Engineer: The target is a cupin type-2 domain-containing protein from the PVC group: MKNKFLLIGLFAATSLFSEETWVHPHDDMKQYSMHGNFQKGLATKSMGAKEFEVWRASIAVGSKTPLHVHETEEVFIVLKGKIHAVVGDQEFDCIAPATLICPANIPHQLINIGDEPTDQILVLGVDSKIHNMNGDEMKLPWRE

The starting binder is a nanobody, numbered sequentially along its chain: EVQLVESGGGLVQAGGSLRLSCVASGITSSINNVAWYRQPPGNERDWVATIMYGLTKYADSVKGRFTVSRDNAKNTLYLQMNSLEPEDTATYYCWDFLRRIWGQGTLVTVSS

Here is the predicted structure of the unmutated complex.
Amino acid sequence: MKNKFLLIGLFAATSLFSEETWVHPHDDMKQYSMHGNFQKGLATKSMGAKEFEVWRASIAVGSKTPLHVHETEEVFIVLKGKIHAVVGDQEFDCIAPATLICPANIPHQLINIGDEPTDQILVLGVDSKIHNMNGDEMKLPWRE
Amino acid sequence: EVQLVESGGGLVQAGGSLRLSCVASGITSSINNVAWYRQPPGNERDWVATIMYGLTKYADSVKGRFTVSRDNAKNTLYLQMNSLEPEDTATYYCWDFLRRIWGQGTLVTVSS
């Protein structure tokens, strides 16, 4: 009798320790903020992603990302708002709904030029190193 | 007020080497965030290499053949081009990311 109860409890604990979670509810995810930029890691290396990272981001009204560079392509799926994008030597407006593809190794910057916070999903390589314009690797807490 | 001037272009045989210079004038503080681009005849301008302080990045087509370096005392960026191929024929430009300015370009012709 007691052994059956212990086996059930032990099995449940073993399952929690030995297996990765495949489903990641967004309500449980921490949002990080830096200078009017809000970020969530939806699928990251530390969450078990093997090839791609996926983030959700928002840029507050009057805010912008720093100019920075990724080692892999970065895809922005803009769901809400109006963004002025700087990509290398080119500039253009990206008005939701839209997709922006930023090439690897070319610096880019996103600027909220609208009257509401933006909403976008970002896809990038799981091992992509990201550098600021000082040449330093950026430590992004939502990737941890 | 800030100007970028490229130099060092010319005619070179395939397999040869050439060093381009990009000199900044009108601003003393730095050309720390600069890229080389090139425009082949009749084609669009293509990214070649970027330098951000000590960090360098290269297009796949030039990796291992081209090297970017900087001399801060001279406010000068260099592009060392080795093992040149005819498809490297282009006008080469430097681009300042923060100031959003182009140089005037220097022509490189690689003959077979």
């Amino acid at each position: 009798m007691k052994n059956k109860f212990l086996l059930i409890g032990l099995f449940a604990a073993t399952s929690l320790f030995s297996e990765e979670t495949w489903v990641h509810p967004h309500d449980d995810m921490k949002q990080y903020s830096m200078h009017g930029n809000f970020q969530k890691g939806l699928a990251t290396k530390s969450m078990g992603a093997k090839e791609f990272e996926v983030w959700r981001a928002s840029i507050a009204v009057g805010s912008k990302t720093p100019l920075h560079v990724h080692e892999t392509e970065e895809v922005f799926i803009v769901l809400k708002g109006k963004i002025h994008a700087v990509v290398g030597d080119q500039e253009f407006d990206c008005i939701a709904p839209a997709t922006l593809i930023c090439p690897a190794n070319i610096p880019h910057q996103l600027i909220n030029i609208g009257d509401e916070p933006t909403d976008q999903i970002l896809v990038l390589g799981v091992d992509s190193k990201i550098h600021n314009m000082n040449g330093d690797e950026m430590k992004l807490p939502w990737r941890e | 007020e800030v100007q970028l001037v490229e130099s060092g272009g010319g005619l070179v045989q395939a397999g040869g080497s050439l060093r381009l210079s990009c000199v900044a004038s009108g601003i003393t503080s730095s050309i720390n965030n600069v890229a080389w681009y090139r425009q082949p005849p009749g084609n669009e301008r293509d990214w070649v290499a970027t330098i951000m302080y000590g960090l360098t990045k290269y297009a796949d087509s030039v990796k291992g053949r081209f090297t970017v370096s900087r001399d801060n005392a001279k406010n000068t960026l260099y592009l060392q081009m080795n093992s040149l191929e005819p498809e490297d024929t282009a006008t080469y430009y430097c681009w300042d990311f923060l100031r959003r300015i182009w140089g005037q370009g220097t022509l490189v012709t690689v003959s077979s």

Where do they meet?

Analyst: The site is mostly target loops, around Val69 to Glu71, Gly88 and Asp89, Asn105 to Pro107, and His131 to Gly135, with Val86 and Glu91 on strands. All structures and outcomes here are computed, and none has been measured. Swaps are made in the binder and judged against the parent sequence, the best design so far.

Engineer: Take p.Met52Phe + p.Phe97Leu. Met52 in CDR2 touches target Val69 and Met133, while Phe97 in CDR3 touches Gly88, Pro107 and Met133. Should this bind worse than the parent sequence?

Analyst: Yes, far worse by prediction, and no reliable pose emerges. Reshaping both residues around target Met133 may spoil the fit, but neither can be blamed alone.

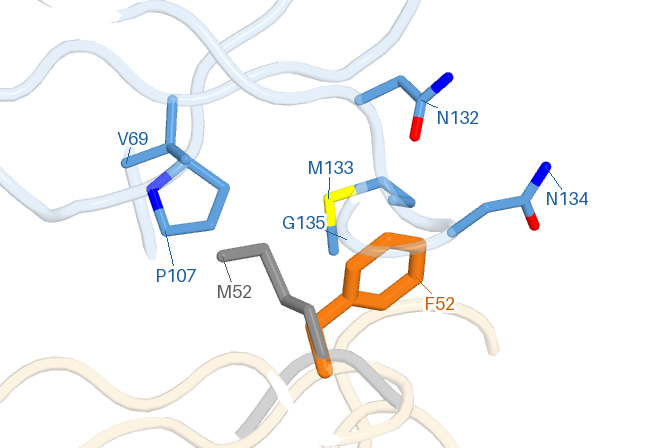
Position 52 in p.Met52Phe, laid onto the earlier pose near target Val69, Pro107 and Met133, with the old side chain gray, the new one orange and target residues blue. In every panel, a dashed line is a polar contact in that particular model; the text counts only contacts that most of the models share.

Engineer: Thr56 in CDR2 makes no lasting target contact. Should I expect p.Thr56Ile to leave binding intact or change it?

Analyst: Change it for the better, in the prediction, so this becomes the parent sequence. Ile56 makes no lasting contact either. Binder Thr50 gains a hydrogen bond to the backbone of target Asn105, while some packing on Met133 is lost. Any benefit is presumably indirect.

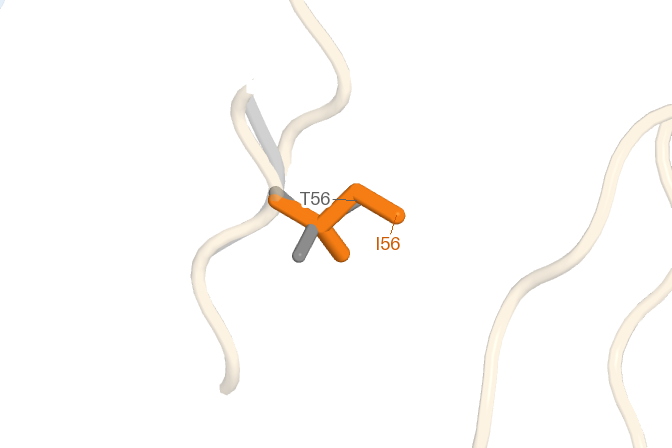
The site of p.Thr56Ile, with no target residue close enough to draw.

Engineer: Met52 lies against target Val69 and Met133, and Leu55 in CDR2 against His131 and Gly135. Which way does binding move with p.Met52Ile + p.Leu55Tyr?

Analyst: Upward, as modelled, and both swaps carry forward. Ile52 keeps the same hydrophobic partners. Tyr55 rests on target Val69, Glu71 and His131 and hydrogen-bonds to Asn105. A ring with a polar tip plausibly suits that mixed surface, though the swaps share the credit.

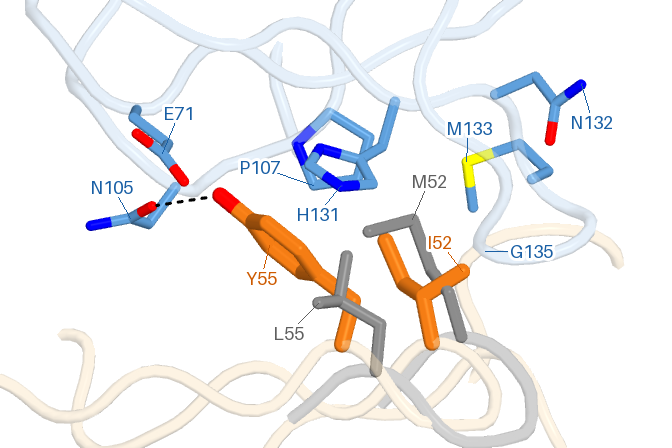
The swaps p.Met52Ile + p.Leu55Tyr near target Glu71, Asn105, His131 and Met133.

Engineer: Ile31 in CDR1 has no steady partner. Lys57 in CDR2 forms a salt bridge with target Glu71 and touches Asn105. Does p.Ile31Val + p.Lys57Gly help or hurt?

Analyst: It is predicted to help, and both join the parent sequence. Val31 has no steady partner either, and Gly57 only grazes target Asn105. The salt bridge is evidently dispensable, but the contacts don't explain the gain.

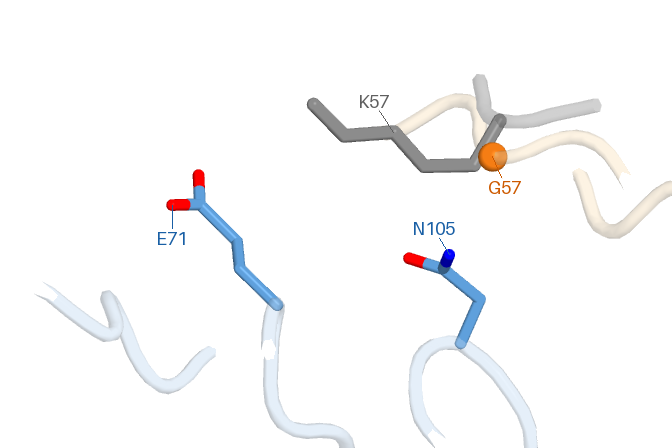
The swap p.Lys57Gly beside target Glu71 and Asn105.

Engineer: Tyr53 in CDR2 covers target Met133 and Asn134, and Tyr55 has its bond to Asn105. Gain, loss or no change from p.Tyr53Ile + p.Tyr55Phe?

Analyst: A large predicted loss. Ile53 merely brushes target Asn134 and Gly135. Phe55 still packs but lacks the hydroxyl for that bond, and binder Ile52 loses Val69 and Pro107. Either swap could be responsible.

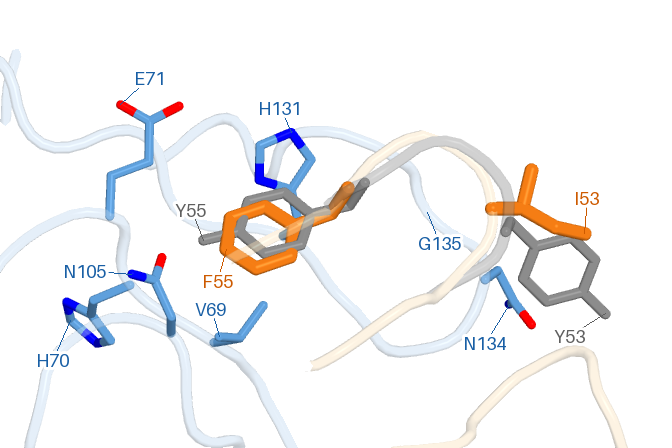
The swaps p.Tyr53Ile + p.Tyr55Phe near target Val69, Asn105, His131 and Asn134.

Engineer: Arg100 in CDR3 forms a salt bridge with target Glu91 and hydrogen-bonds to the Gly88 and Asp89 backbone. Should p.Arg100Tyr bind worse?

Analyst: Yes, the prediction is far worse, with no dependable pose. Tyrosine probably cannot replace arginine's positive charge and spread of hydrogen-bond donors at this acidic patch.

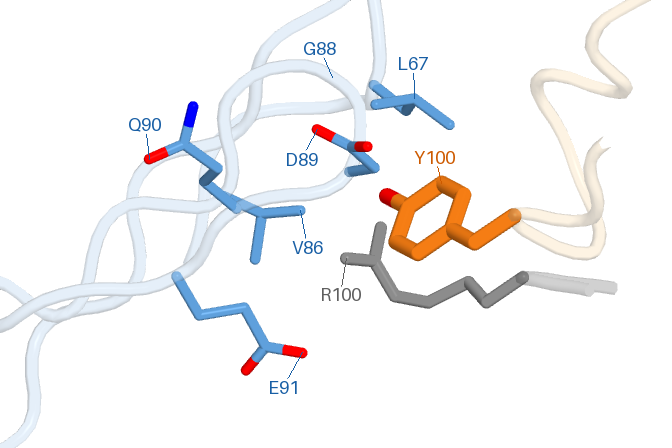
The swap p.Arg100Tyr near target Gly88, Asp89 and Glu91.

Engineer: With those same arginine contacts in play, does p.Arg100Asn leave binding intact or change it?

Analyst: It changes predicted binding for the worse. Asn100 holds no steady target contact. It is polar, but likely too short to reach, and has no charge to pair with target Glu91.

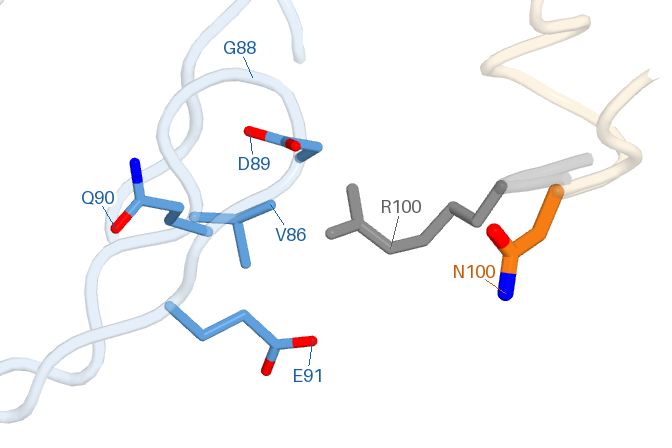
The swap p.Arg100Asn near target Gly88, Asp89 and Glu91.

Engineer: Gly57 just skims target Asn105. Which direction does p.Gly57Tyr take binding?

Analyst: Sharply downward, in the model. Tyr57 packs against target Val69 and Asn105 and hydrogen-bonds to His131, but binder Tyr55 loses Val69 and Glu71. The new ring seems to displace a better-placed neighbour.

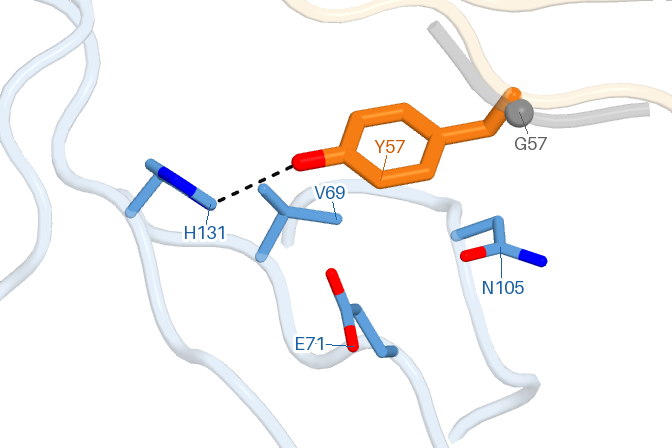
The swap p.Gly57Tyr among target Val69, Glu71, Asn105 and His131.

Engineer: Leu98 in CDR3 touches target Met133, and Arg100 holds Gly88, Asp89 and Glu91. Does p.Leu98Tyr + p.Arg100Pro help or hurt?

Analyst: It hurts predicted binding badly, leaving no credible pose. Proline removes the charge and constrains the loop backbone, which could suffice, so Tyr98's own effect is unknown.

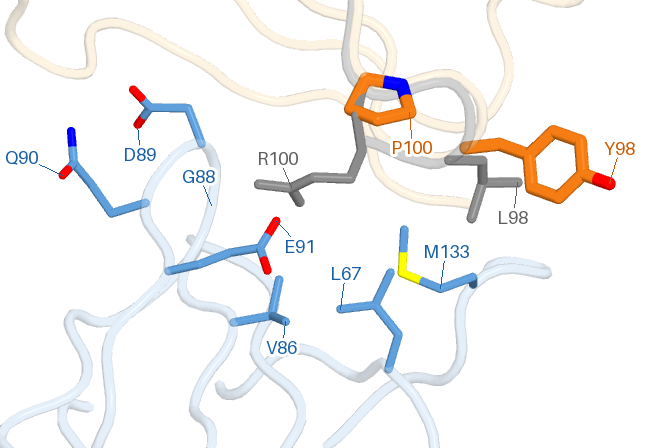
The swaps p.Leu98Tyr + p.Arg100Pro, laid onto the earlier pose near target Asp89, Glu91 and Met133.

Engineer: Ile52 sits against target Val69, Pro107 and Met133, with Arg100 paired to Glu91. Gain, loss or no change from p.Ile52Trp + p.Arg100Tyr?

Analyst: A large computed loss. Trp52 adds target Leu67 and Asn132, bonding to the latter's backbone, and Tyr100 leans on Val86 and Glu91. But the salt bridge is gone, and binder Asn33, Phe97 and Leu98 lose their packing on Met133. Tryptophan may crowd them, although Tyr100 fares poorly even alone.

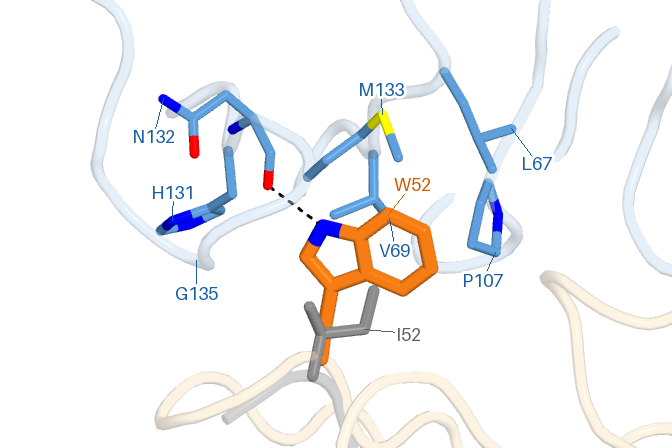
The swap p.Ile52Trp near target Leu67, Val69, Asn132 and Met133.

Engineer: Asn33 in CDR1 touches target Met133 and hydrogen-bonds to its backbone. Should p.Asn33Leu bind worse?

Analyst: Yes, it is expected to bind far worse. Leu33 still touches Met133, but its side chain cannot hydrogen-bond, and binder Trp95 and Phe97 lose target Gly88. The amide probably helps position the surrounding interface.

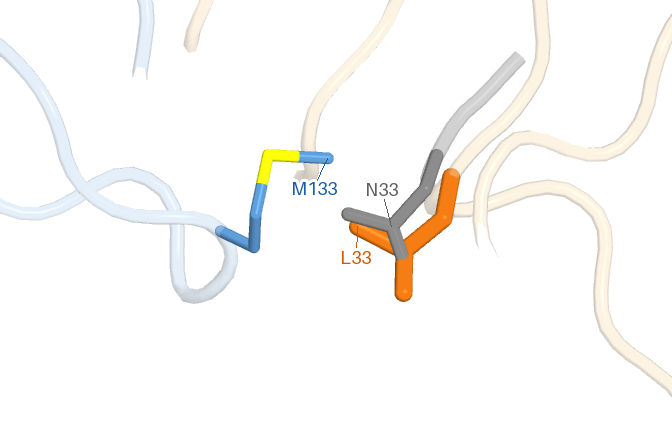
The swap p.Asn33Leu beside target Met133.

Engineer: Thr50 in CDR2 hydrogen-bonds to the backbone of target Asn105. Is binding intact or changed with p.Thr50Ser?

Analyst: Changed for the worse, by prediction. Ser50 keeps a hydroxyl yet hardly reaches Asn105. Threonine's methyl group may hold that hydroxyl in the bonding orientation.

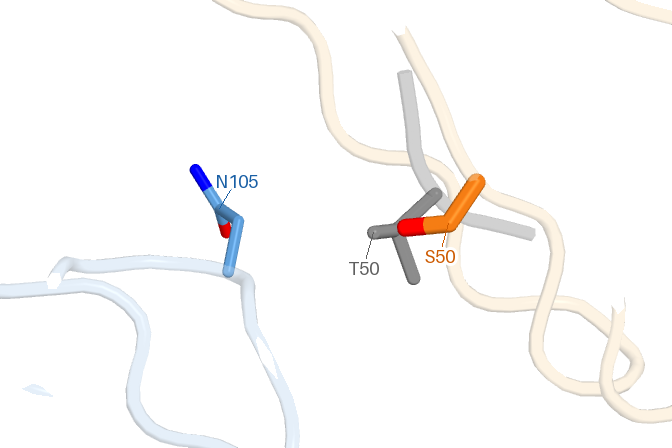
The swap p.Thr50Ser beside target Asn105.

Engineer: Tyr55 meets target Val69, Glu71, Asn105 and His131, and Phe97 meets Gly88, Pro107 and Met133. Which direction for p.Tyr55Phe + p.Phe97Leu?

Analyst: Steeply downward, as computed. Phe55 loses target Glu71 and the Asn105 bond, Leu97 loses Gly88, and binder Arg100 loses its bond to Asp89. Each swap has now featured in another poor pair, but neither is isolated.

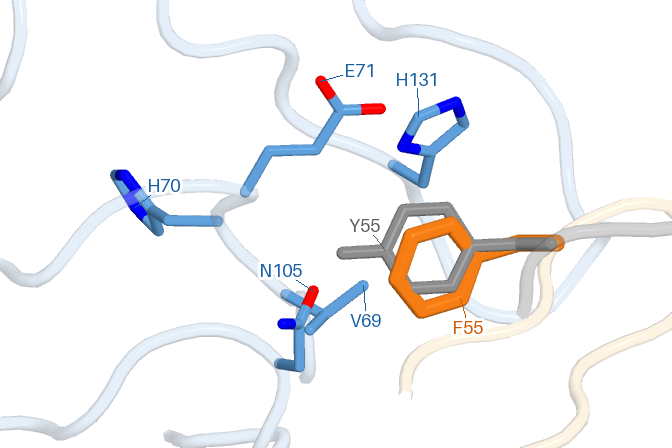
The swap p.Tyr55Phe near target Val69, Glu71, Asn105 and His131.

Engineer: Asn33 bonds to the backbone of target Met133, and Ile52 touches Val69, Pro107 and Met133. Does p.Asn33Arg + p.Ile52His help or hurt?

Analyst: It is predicted to hurt greatly, and no convincing pose appears. A long charged side chain and a polar ring are probably ill suited to this largely hydrophobic patch.

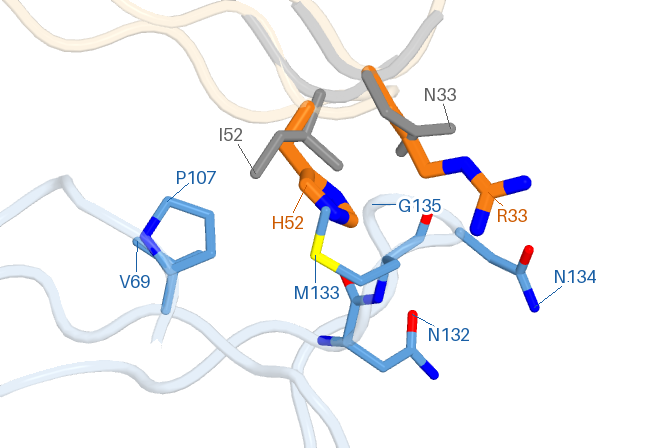
The swaps p.Asn33Arg + p.Ile52His, laid onto the earlier pose near target Val69, Pro107 and Met133.

Engineer: Tyr55 spans target Val69, Glu71 and His131 and bonds to Asn105. Gain, loss or no change from p.Tyr55Gly?

Analyst: A large modelled loss. Gly55 keeps no steady contact, and binder Ile52 slips off target Val69 and Pro107. This lone swap suggests the tyrosine both grips the target and supports its neighbours.

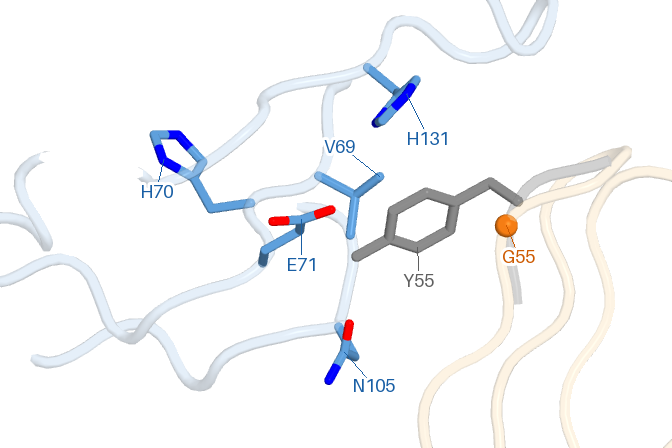
The swap p.Tyr55Gly near target Val69, Glu71, Asn105 and His131.

Engineer: Tyr53 rests on target Met133 and Asn134. Should p.Tyr53Ser bind worse?

Analyst: Yes, predicted binding is worse. Ser53 gains a hydrogen bond to the Asn134 backbone, but the ring's packing disappears and binder Ile52 loses target Val69. The bond apparently cannot repay the lost surface.

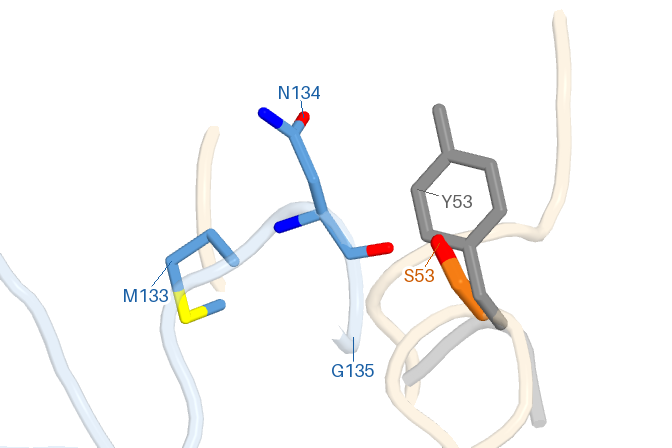
The swap p.Tyr53Ser beside target Met133, Asn134 and Gly135.

Engineer: Asn33 bonds to target Met133, and Trp95 in CDR3 lies against Gly88 and Asp89. Does p.Asn33Phe + p.Trp95Asp leave binding intact or change it?

Analyst: It changes the prediction greatly for the worse, with no trustworthy pose. Phe33 forfeits the amide, and Asp95 would put negative charge near target Asp89. Either could explain it.

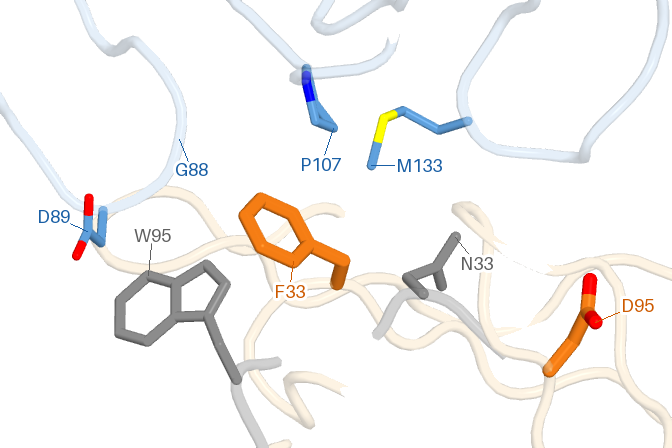
The swaps p.Asn33Phe + p.Trp95Asp near target Gly88, Asp89, Pro107 and Met133.

Engineer: Asn33 and Leu98 both touch target Met133, the former also through its hydrogen bond. Which way does p.Asn33Leu + p.Leu98His move binding?

Analyst: Far downward, by prediction. Leu33 packs without the bond, and His98 finds no steady partner. Since Leu33 alone is already costly, histidine's share is unclear.

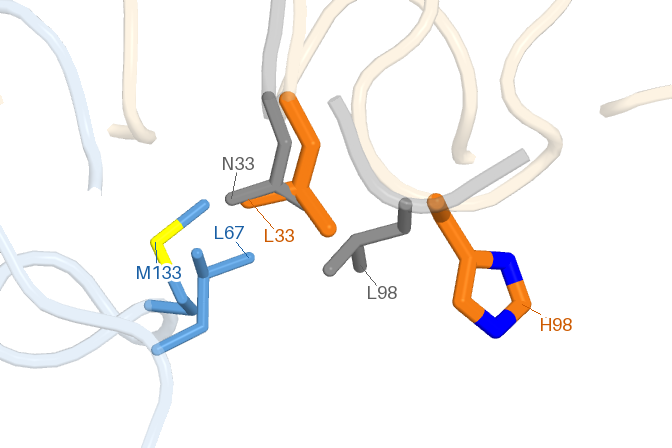
The swaps p.Asn33Leu + p.Leu98His near target Leu67 and Met133.

Engineer: Which design comes out best overall?

Analyst: The parent sequence from round four, carrying p.Ile31Val + p.Met52Ile + p.Leu55Tyr + p.Thr56Ile + p.Lys57Gly. It has a confidently modelled interface and is predicted to bind far better than the start: EVQLVESGGGLVQAGGSLRLSCVASGITSSVNNVAWYRQPPGNERDWVATIIYGYIGYADSVKGRFTVSRDNAKNTLYLQMNSLEPEDTATYYCWDFLRRIWGQGTLVTVSS

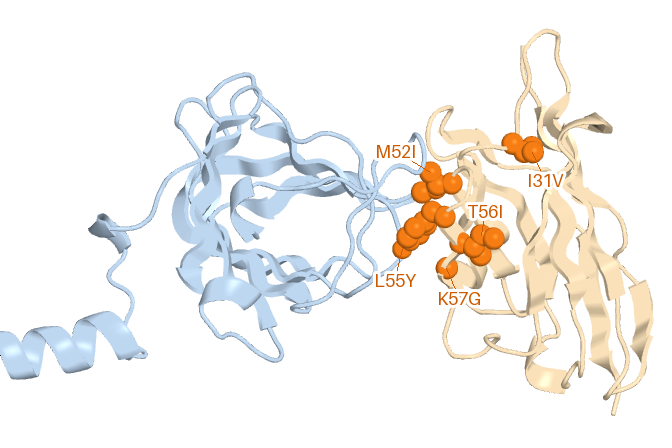
The final complex, with the target pale blue, the binder pale orange and side chains that differ from the start as orange spheres.

Engineer: So what does this target want from a binder?

Analyst: The predictions favor hydrophobic packing around target Val69, Pro107 and Met133, supplied by binder Ile52, Tyr53, Phe97 and Leu98. Around it they favor well-placed polar groups: binder Asn33 to the Met133 backbone, Thr50 and Tyr55 to Asn105, and a long, positive Arg100 to Glu91 and the nearby backbone. Binder Tyr37, Trp95 and Trp102 cover target Asp89, and Trp47 covers Asn105 and Ile106, though none is tested alone. Isoleucine is favored over threonine at binder position 56, despite making no steady contact.

They argue against a bulky ring at binder position 57, shrinking positions 50, 53 or 55, and replacing Asn33 or Arg100. Added contacts are a poor bargain when neighbouring residues lose theirs.